Client: The target is S-adenosylmethionine decarboxylase proenzyme from the Microgenomates group.

Target sequence: MTSTLIINQFAALIKLDKNFPENLSRLKEKGDAIIEKLGLTVVGQNHFEFTPQGITLAYILSQSHLVLHTWPELNVLHVDLMTCVPLEKDKVEGILRQVFVEEKIVEFNFKEV

Starting nanobody: QVQLVESGGGLVRTGGSLRLSCAASGSVDSSSSYKWYRQAPGLQREWIATITSEGDAFYASSVEGRFTGSRENEETVYLYLNNLEPEDTAVYYCEVYLRKTKEDYWGQGTQVTVSS

Structure prediction before any mutation:
């Protein structure tokens, strides 16, 4: 194993057509699926549910993080991923598209930071 | 600089098949990853497939099971279109992403027309 530190950071702003994950249980299903498909390990998580709506769900990963924010009123969610594991931009995008296939993505802005 | 050329489009009957090719010229490398999009008249461009630099493939639900992407090498990818329907009529585009420069390049497109 090399001692070189490599940081990969990605941000996605996603608008969905249907079945928006409005509650914590549904949002955790999505976050868990993203992490599983990326092969990352959760070491902690926390969340906050806003009034009247919207959730921030944060996963602490091994030397990494995944944070999901939701705006159910706009059918929009944001994904913030930082990891020390080498990940290709288009693989991360493909996984996000798979996780949200049932919700039908209608807008997708995704960047490698 | 990178230039992309799509080819293989044409007229085909419903139920038919086509193979589209995307050939890159210029400075692509092992980090290259490719996407396929399509745009039908009057509609927004639709993402349909991704072929990553490591060979993983992802598909839009509208084409999954019928279309297959493959990667021959760093410079050439294919999209196999099977069981074509009139709704698949569109101009098909490829895009390449280069991680070193974080740049995207697009081709000019190839027309696919599916007749009843």
């Amino acid at each position: 194993m090399t001692s070189t530190l490599i940081i990969n950071q990605f941000a996605a702003l996603i608008k969905l057509d249907k079945n928006f994950p409005e509650n914590l249980s549904r949002l955790k299903e999505k976050g868990d699926a993203i992490i599983e498909k990326l092969g990352l390990t959760v070491v902690g998580q926390n969340h906050f549910e806003f009034t009247p709506q919207g959730i921030t769900l944060a996963y602490i990963l091994s030397q990494s993080h995944l944070v999901l924010h939701t705006w159910p009123e706009l059918n929009v969610l944001h994904v913030d991923l930082m990891t020390c594991v080498p990940l290709e931009k288009d693989k991360v995008e493909g996984i996000l598209r798979q996780v949200f296939v049932e919700e039908k993505i209608v807008e997708f802005n995704f960047k490698e930071v | 600089q990178v230039q992309l050329v799509e080819s293989g489009g044409g007229l085909v009957r419903t139920g038919g098949s086509l193979r589209l090719s995307c050939a890159a010229s210029g400075s692509v490398d092992s980090s290259s990853s490719y996407k396929w999009y399509r745009q039908a008249p009057g509609l927004q461009r639709e993402w349909i497939a991704t072929i990553t630099s490591e060979g993983d493939a992802f598909y839009a639900s509208s084409v999954e099971g019928r279309f297959t992407g493959s990667r021959e090498n760093e410079e050439t990818v294919y999209l196999y279109l099977n069981n074509l329907e009139p709704e698949d009529t569109a101009v098909y585009y490829c895009e390449v992403y280069l991680r070193k420069t974080k740049e995207d390049y697009w081709g000019q497109g190839t027309q696919v027309t599916v007749s009843s």

Consultant: The structures and binding effects are a prediction model's presumably reasonable guesses, not measurements.

Client: Numbering each chain sequentially, the first trial swaps the nanobody's threonine 52 to tyrosine and serine 53 to glutamine. What happens?

Consultant: The pair is expected to reduce affinity sharply. Thr52 sits against the target's Glu88, Asp90 and Lys91, while Ser53 hydrogen-bonds to Glu88. The variant has no reliable placement, so crowding by the larger side chains is only a guess.

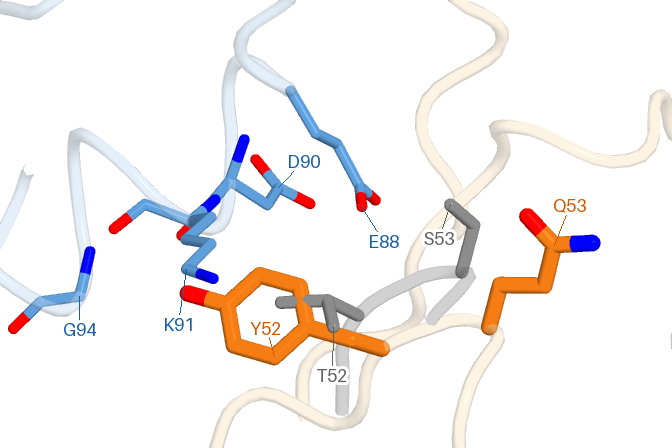
Threonine 52 to tyrosine and serine 53 to glutamine, overlaid on the earlier pose near target Glu88, Asp90 and Lys91, with old side chains gray, new ones orange and target residues blue. Here and below, any dashes link polar atoms that lie close in one sampled model; only those that persist from model to model count as bonds in the text.

Client: What about tyrosine 34 to arginine with lysine 102 to arginine?

Consultant: By the model, binding is much less likely. Tyr34 only grazes target Asp90, whereas Lys102 rests on target Glu112 and hydrogen-bonds to the Val113 backbone. The new contacts are uncertain, and neither swap can be blamed alone.

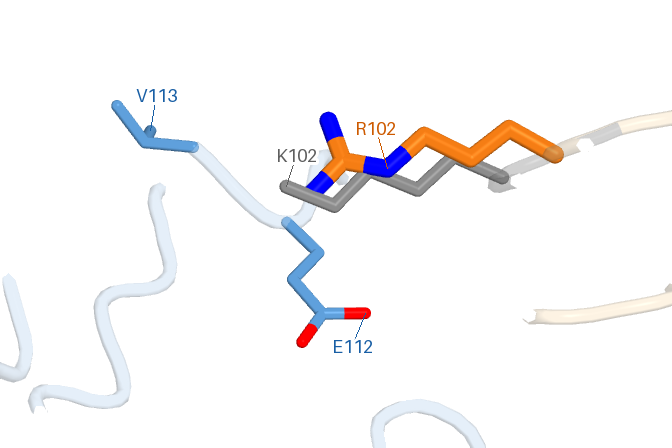
Lysine 102 to arginine beside target Glu112 and Val113.

Client: And tyrosine 34 to leucine, phenylalanine 58 to tyrosine and arginine 99 to asparagine?

Consultant: Predicted affinity falls steeply, with no dependable pose. Phe58 originally covers the target helix at Lys91, Gly94, Ile95 and Gln98. Arg99 hydrogen-bonds to target Asn8 and forms a salt bridge with Glu112, which neutral asparagine cannot replace.

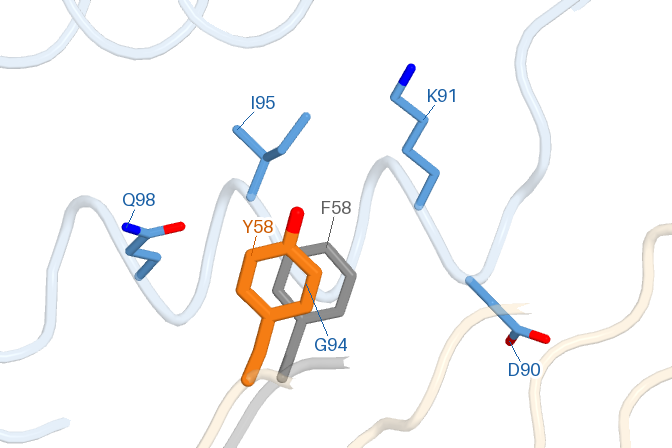
Phenylalanine 58 to tyrosine near target Lys91, Gly94, Ile95 and Gln98.

Client: How do threonine 52 to lysine and tyrosine 97 to methionine fare?

Consultant: They are expected to reduce affinity greatly. Tyr97 lies against target Lys89 and hydrogen-bonds to Glu112. The variant's position is unresolved, but methionine lacks that hydroxyl, and the new lysine might repel target Lys91.

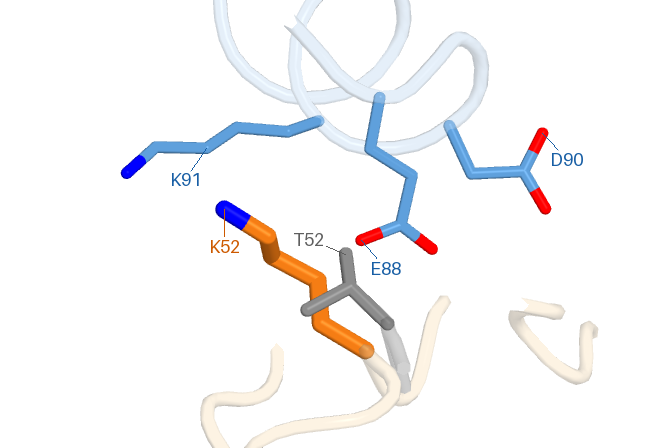
Threonine 52 to lysine, overlaid on the earlier pose near target Glu88, Asp90 and Lys91.

Client: Serine 53 to tryptophan, glutamate 54 to glycine and tyrosine 97 to isoleucine?

Consultant: This variant is far less likely to bind, by the model, which cannot place it convincingly. Glycine removes a negative charge near target Glu88, but losing the hydrogen-bonding hydroxyls of Ser53 and Tyr97 may outweigh that relief.

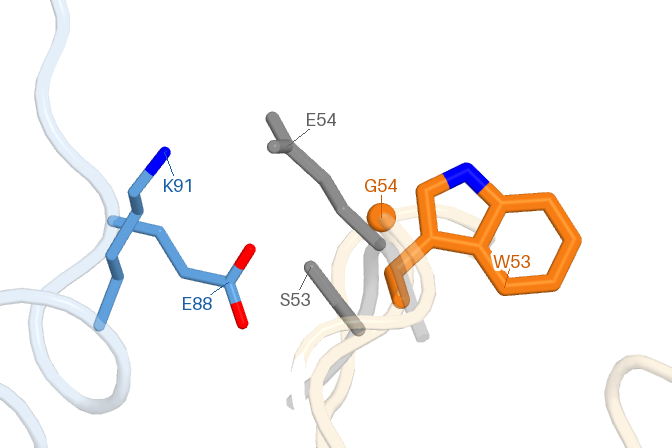
Serine 53 to tryptophan and glutamate 54 to glycine near target Glu88 and Lys91.

Client: What comes of serine 33 to tyrosine with phenylalanine 58 to arginine?

Consultant: A large loss of affinity is expected. Little Ser33 hydrogen-bonds to target Asp90, where a ring may not fit, and arginine would bring positive charge toward target Lys91. No trustworthy pose confirms either idea.

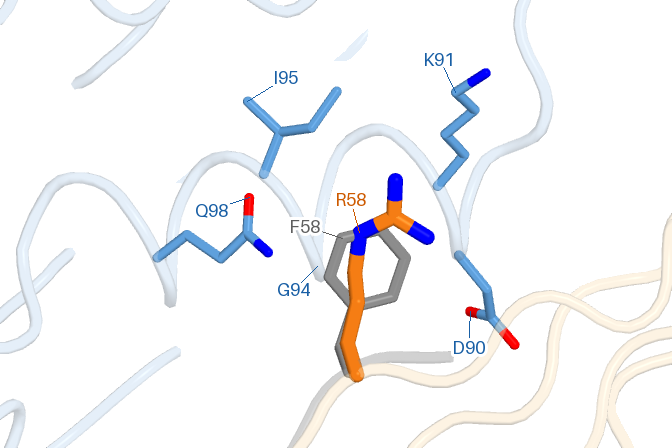
Phenylalanine 58 to arginine, overlaid on the earlier pose near target Lys91, Gly94 and Ile95.

Client: And serine 53 to aspartate, tyrosine 97 to histidine and lysine 102 to arginine?

Consultant: The model makes binding far less likely and leaves the geometry unsettled. Aspartate could repel target Glu88, serine's former partner, and histidine may not reach target Glu112 as tyrosine does. The starting nanobody remains the best design so far.

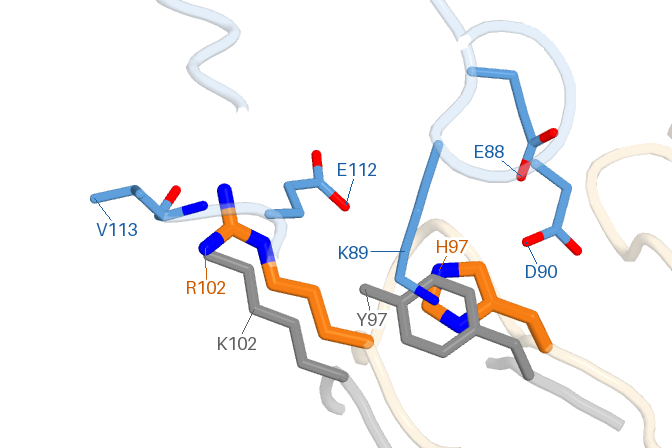
Tyrosine 97 to histidine and lysine 102 to arginine near target Lys89, Glu112 and Val113.

Client: How about serine 32 to asparagine, threonine 50 to alanine and lysine 102 to arginine?

Consultant: Together they are expected to enhance affinity, and all three carry forward. Arg102 keeps lysine's contacts and adds a hydrogen bond to the target's Glu112 backbone. Ala50 largely withdraws from target Asp90, and position 32 has no stable contact either way.

Elsewhere, Arg99 gains a hydrogen bond to the target's Leu87 backbone and Glu54's backbone gains one to target Glu88, while Asp56 loses its salt bridge to target Lys91. The added bonds may explain the gain, but Arg102 also appears in two losing trials, so it is no guarantee.

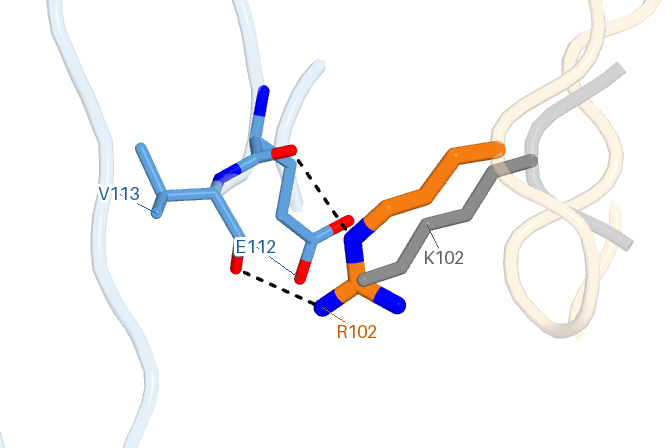
Lysine 102 to arginine with target Glu112 and Val113.

Client: From there, what do serine 33 to tyrosine and lysine 35 to asparagine do?

Consultant: They are predicted to reduce affinity heavily, leaving no credible pose. Lys35 forms salt bridges with target Asp90 and Glu93, and Ser33 also bonds to Asp90. The swaps probably deprive this acidic patch of its partners.

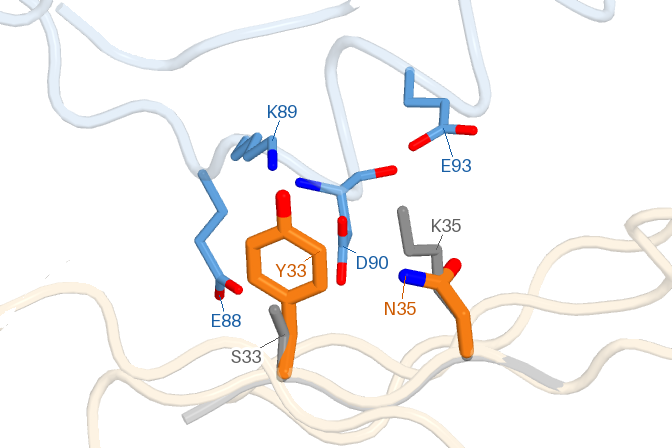
Serine 33 to tyrosine and lysine 35 to asparagine, overlaid on the earlier pose near target Asp90 and Glu93.

Client: Phenylalanine 58 to leucine with tyrosine 97 to glutamine?

Consultant: Binding becomes much less likely, by the model. Leucine still meets target Lys91 and Gly94 and adds Ile95. Glutamine, however, loses the bond to target Glu112 and scarcely reaches Lys89, while Arg99 sheds several contacts. That suggests position 97 is the costlier change.

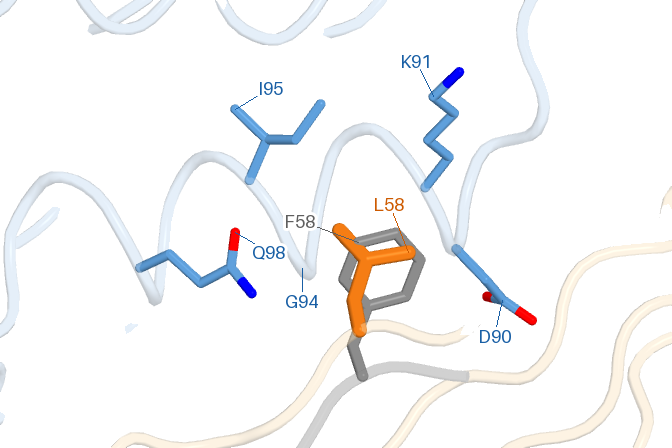
Phenylalanine 58 to leucine near target Lys91, Gly94 and Ile95.

Client: What about serine 53 to tyrosine and phenylalanine 58 to tyrosine?

Consultant: These are expected to reduce affinity. Tyr58 keeps phenylalanine's contacts. Tyr53 retains the backbone bond to target Glu88 but trades the side-chain bond for packing, probably a poor exchange beside a carboxylate. Arg99 also loses its bond to target Leu87.

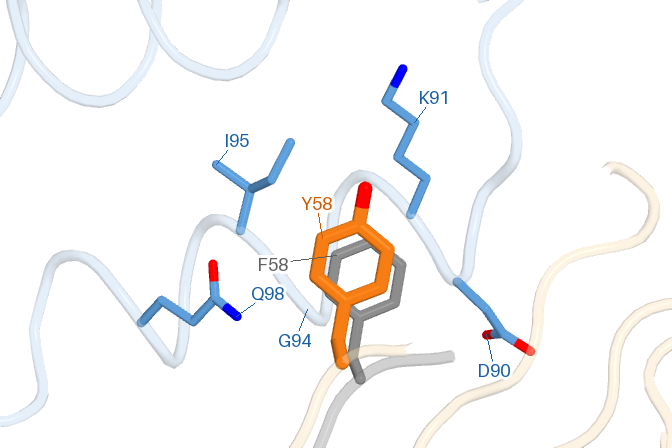
Phenylalanine 58 to tyrosine beside target Lys91 and Gly94.

Client: And serine 33 to asparagine, phenylalanine 58 to tryptophan and aspartate 104 to phenylalanine?

Consultant: Modelled affinity drops a long way. All three add bulk: at Ser33 by target Asp90, at Phe58 against the target helix, and at Asp104, which only brushes target Lys89. Without a reliable structure, the cause stays open.

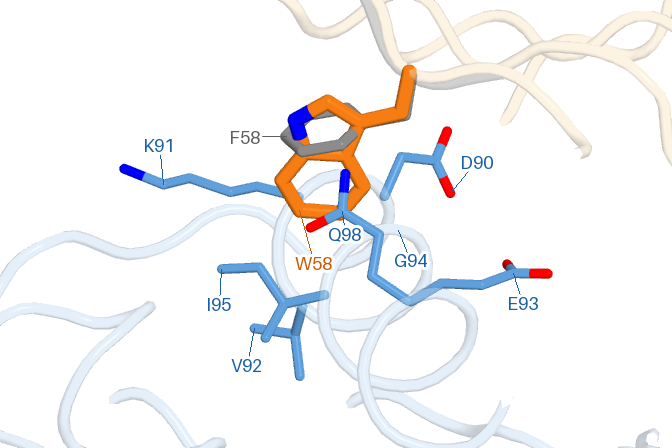
Phenylalanine 58 to tryptophan, overlaid on the earlier pose near target Lys91, Gly94 and Gln98.

Client: Serine 53 to phenylalanine, tyrosine 97 to asparagine and aspartate 104 to serine?

Consultant: The model rates this as less likely to bind. The side-chain hydrogen bonds from Ser53 to target Glu88 and from Tyr97 to target Glu112 both disappear, and Ser104 makes no lasting contact. Asp56 regains its bridge to target Lys91, apparently without compensating.

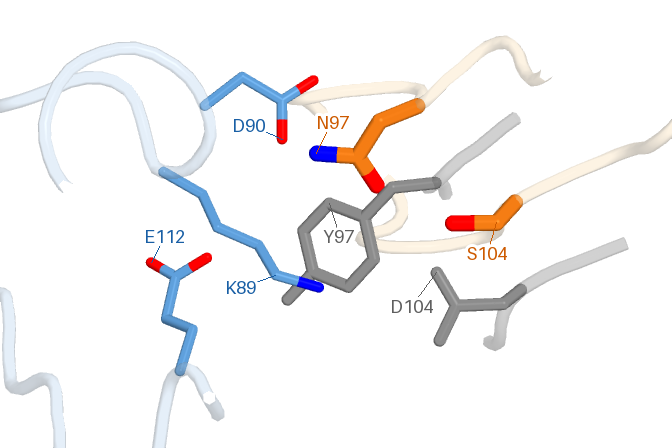
Tyrosine 97 to asparagine and aspartate 104 to serine near target Lys89, Asp90 and Glu112.

Client: How do aspartate 56 to glutamate and lysine 100 to arginine fare?

Consultant: They are expected to enhance affinity, giving a new best design so far. Glu56 forms a salt bridge with target Lys91 where Asp56 has no steady partner, plausibly because it reaches one carbon farther. Glu54 loses both its backbone bond to target Glu88 and its unfavorable closeness to that charge. Position 100 stays out of contact, although the trial doesn't separate the swaps.

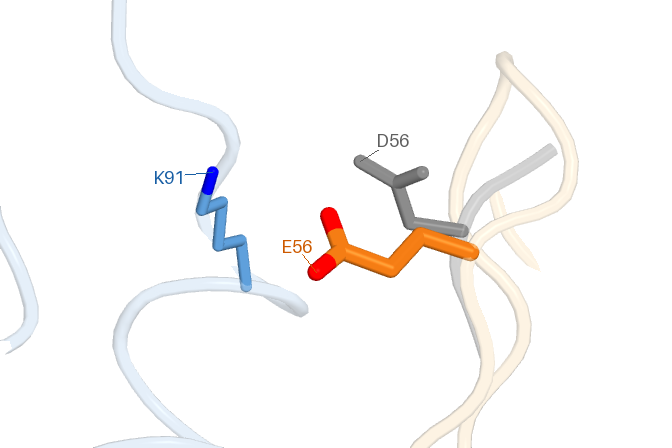
Aspartate 56 to glutamate beside target Lys91.

Client: On that design, tyrosine 34 to arginine with phenylalanine 58 to leucine?

Consultant: Predicted affinity is essentially unchanged, so neither is kept. Arginine grazes target Asp90 as tyrosine does, and leucine covers target Lys91 and Gly94, suggesting a ring is dispensable there. New hydrogen bonds, from Tyr37 to target Glu93 and from Tyr59's backbone to target Gln98, bring no net benefit.

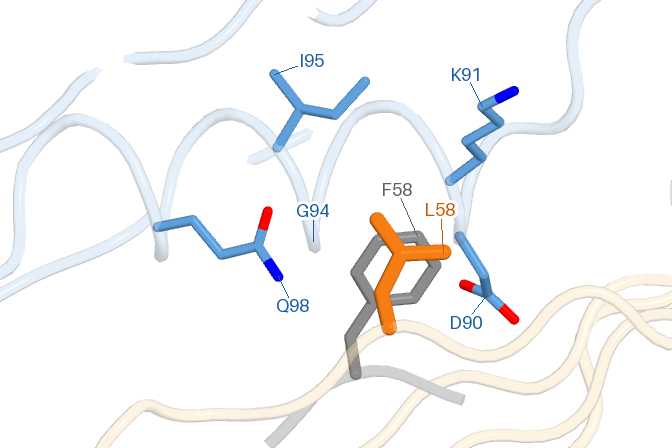
Phenylalanine 58 to leucine beside target Lys91 and Gly94.

Client: And tyrosine 34 to arginine with glutamate 95 to leucine?

Consultant: By the model, this is more likely to bind, and both are kept. Position 34 still just skims target Asp90, and nanobody position 95 has no stable contact before or after. Phe58 gains packing on target Ile95, while Asp104 comes unfavorably near target Asp90. These contacts don't clearly explain the gain, which may be indirect.

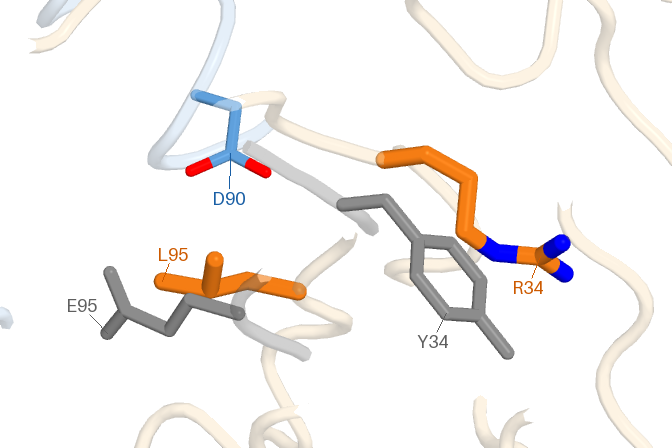
Tyrosine 34 to arginine and glutamate 95 to leucine, with target Asp90.

Client: Which design is best overall?

Consultant: That one, which carries Asn32, Arg34, Ala50, Glu56, Leu95, Arg100 and Arg102. Its interface is confidently modelled, and it is predicted to be far more likely to bind than the start.

Final sequence: QVQLVESGGGLVRTGGSLRLSCAASGSVDSSNSRKWYRQAPGLQREWIAAITSEGEAFYASSVEGRFTGSRENEETVYLYLNNLEPEDTAVYYCLVYLRRTREDYWGQGTQVTVSS

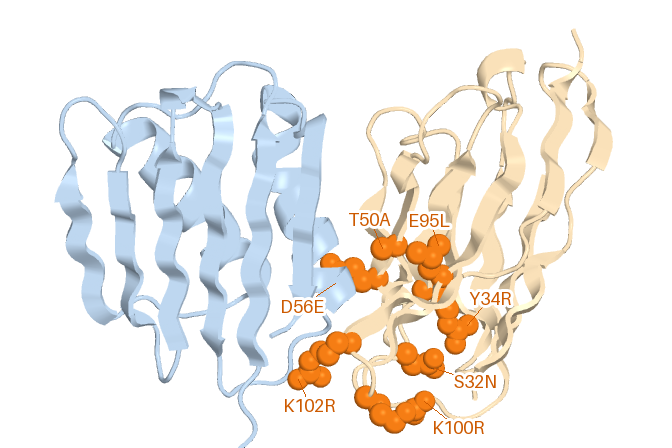
The final complex, with the target pale blue, the nanobody pale orange and side chains that differ from the start as orange spheres.

Client: So what does this target want from a binder?

Consultant: The predictions favor partners for its acidic residues: small hydroxyl side chains at nanobody positions 33 and 53 for target Asp90 and Glu88, lysine at 35 for Asp90 and Glu93, and tyrosine at 97 with arginines at 99 and 102 around Glu112. Along the target helix, they favor compact threonine at 52 and glutamate at 56 by Lys91, phenylalanine or perhaps leucine at 58 over Gly94, and the unvaried Trp47 against target Arg97.

They disfavor added bulk at 33, 52 and 53, negative charge at 53, and replacing Lys35, Tyr97 or Arg99. Because every trial combines swaps, each of these preferences is an inference.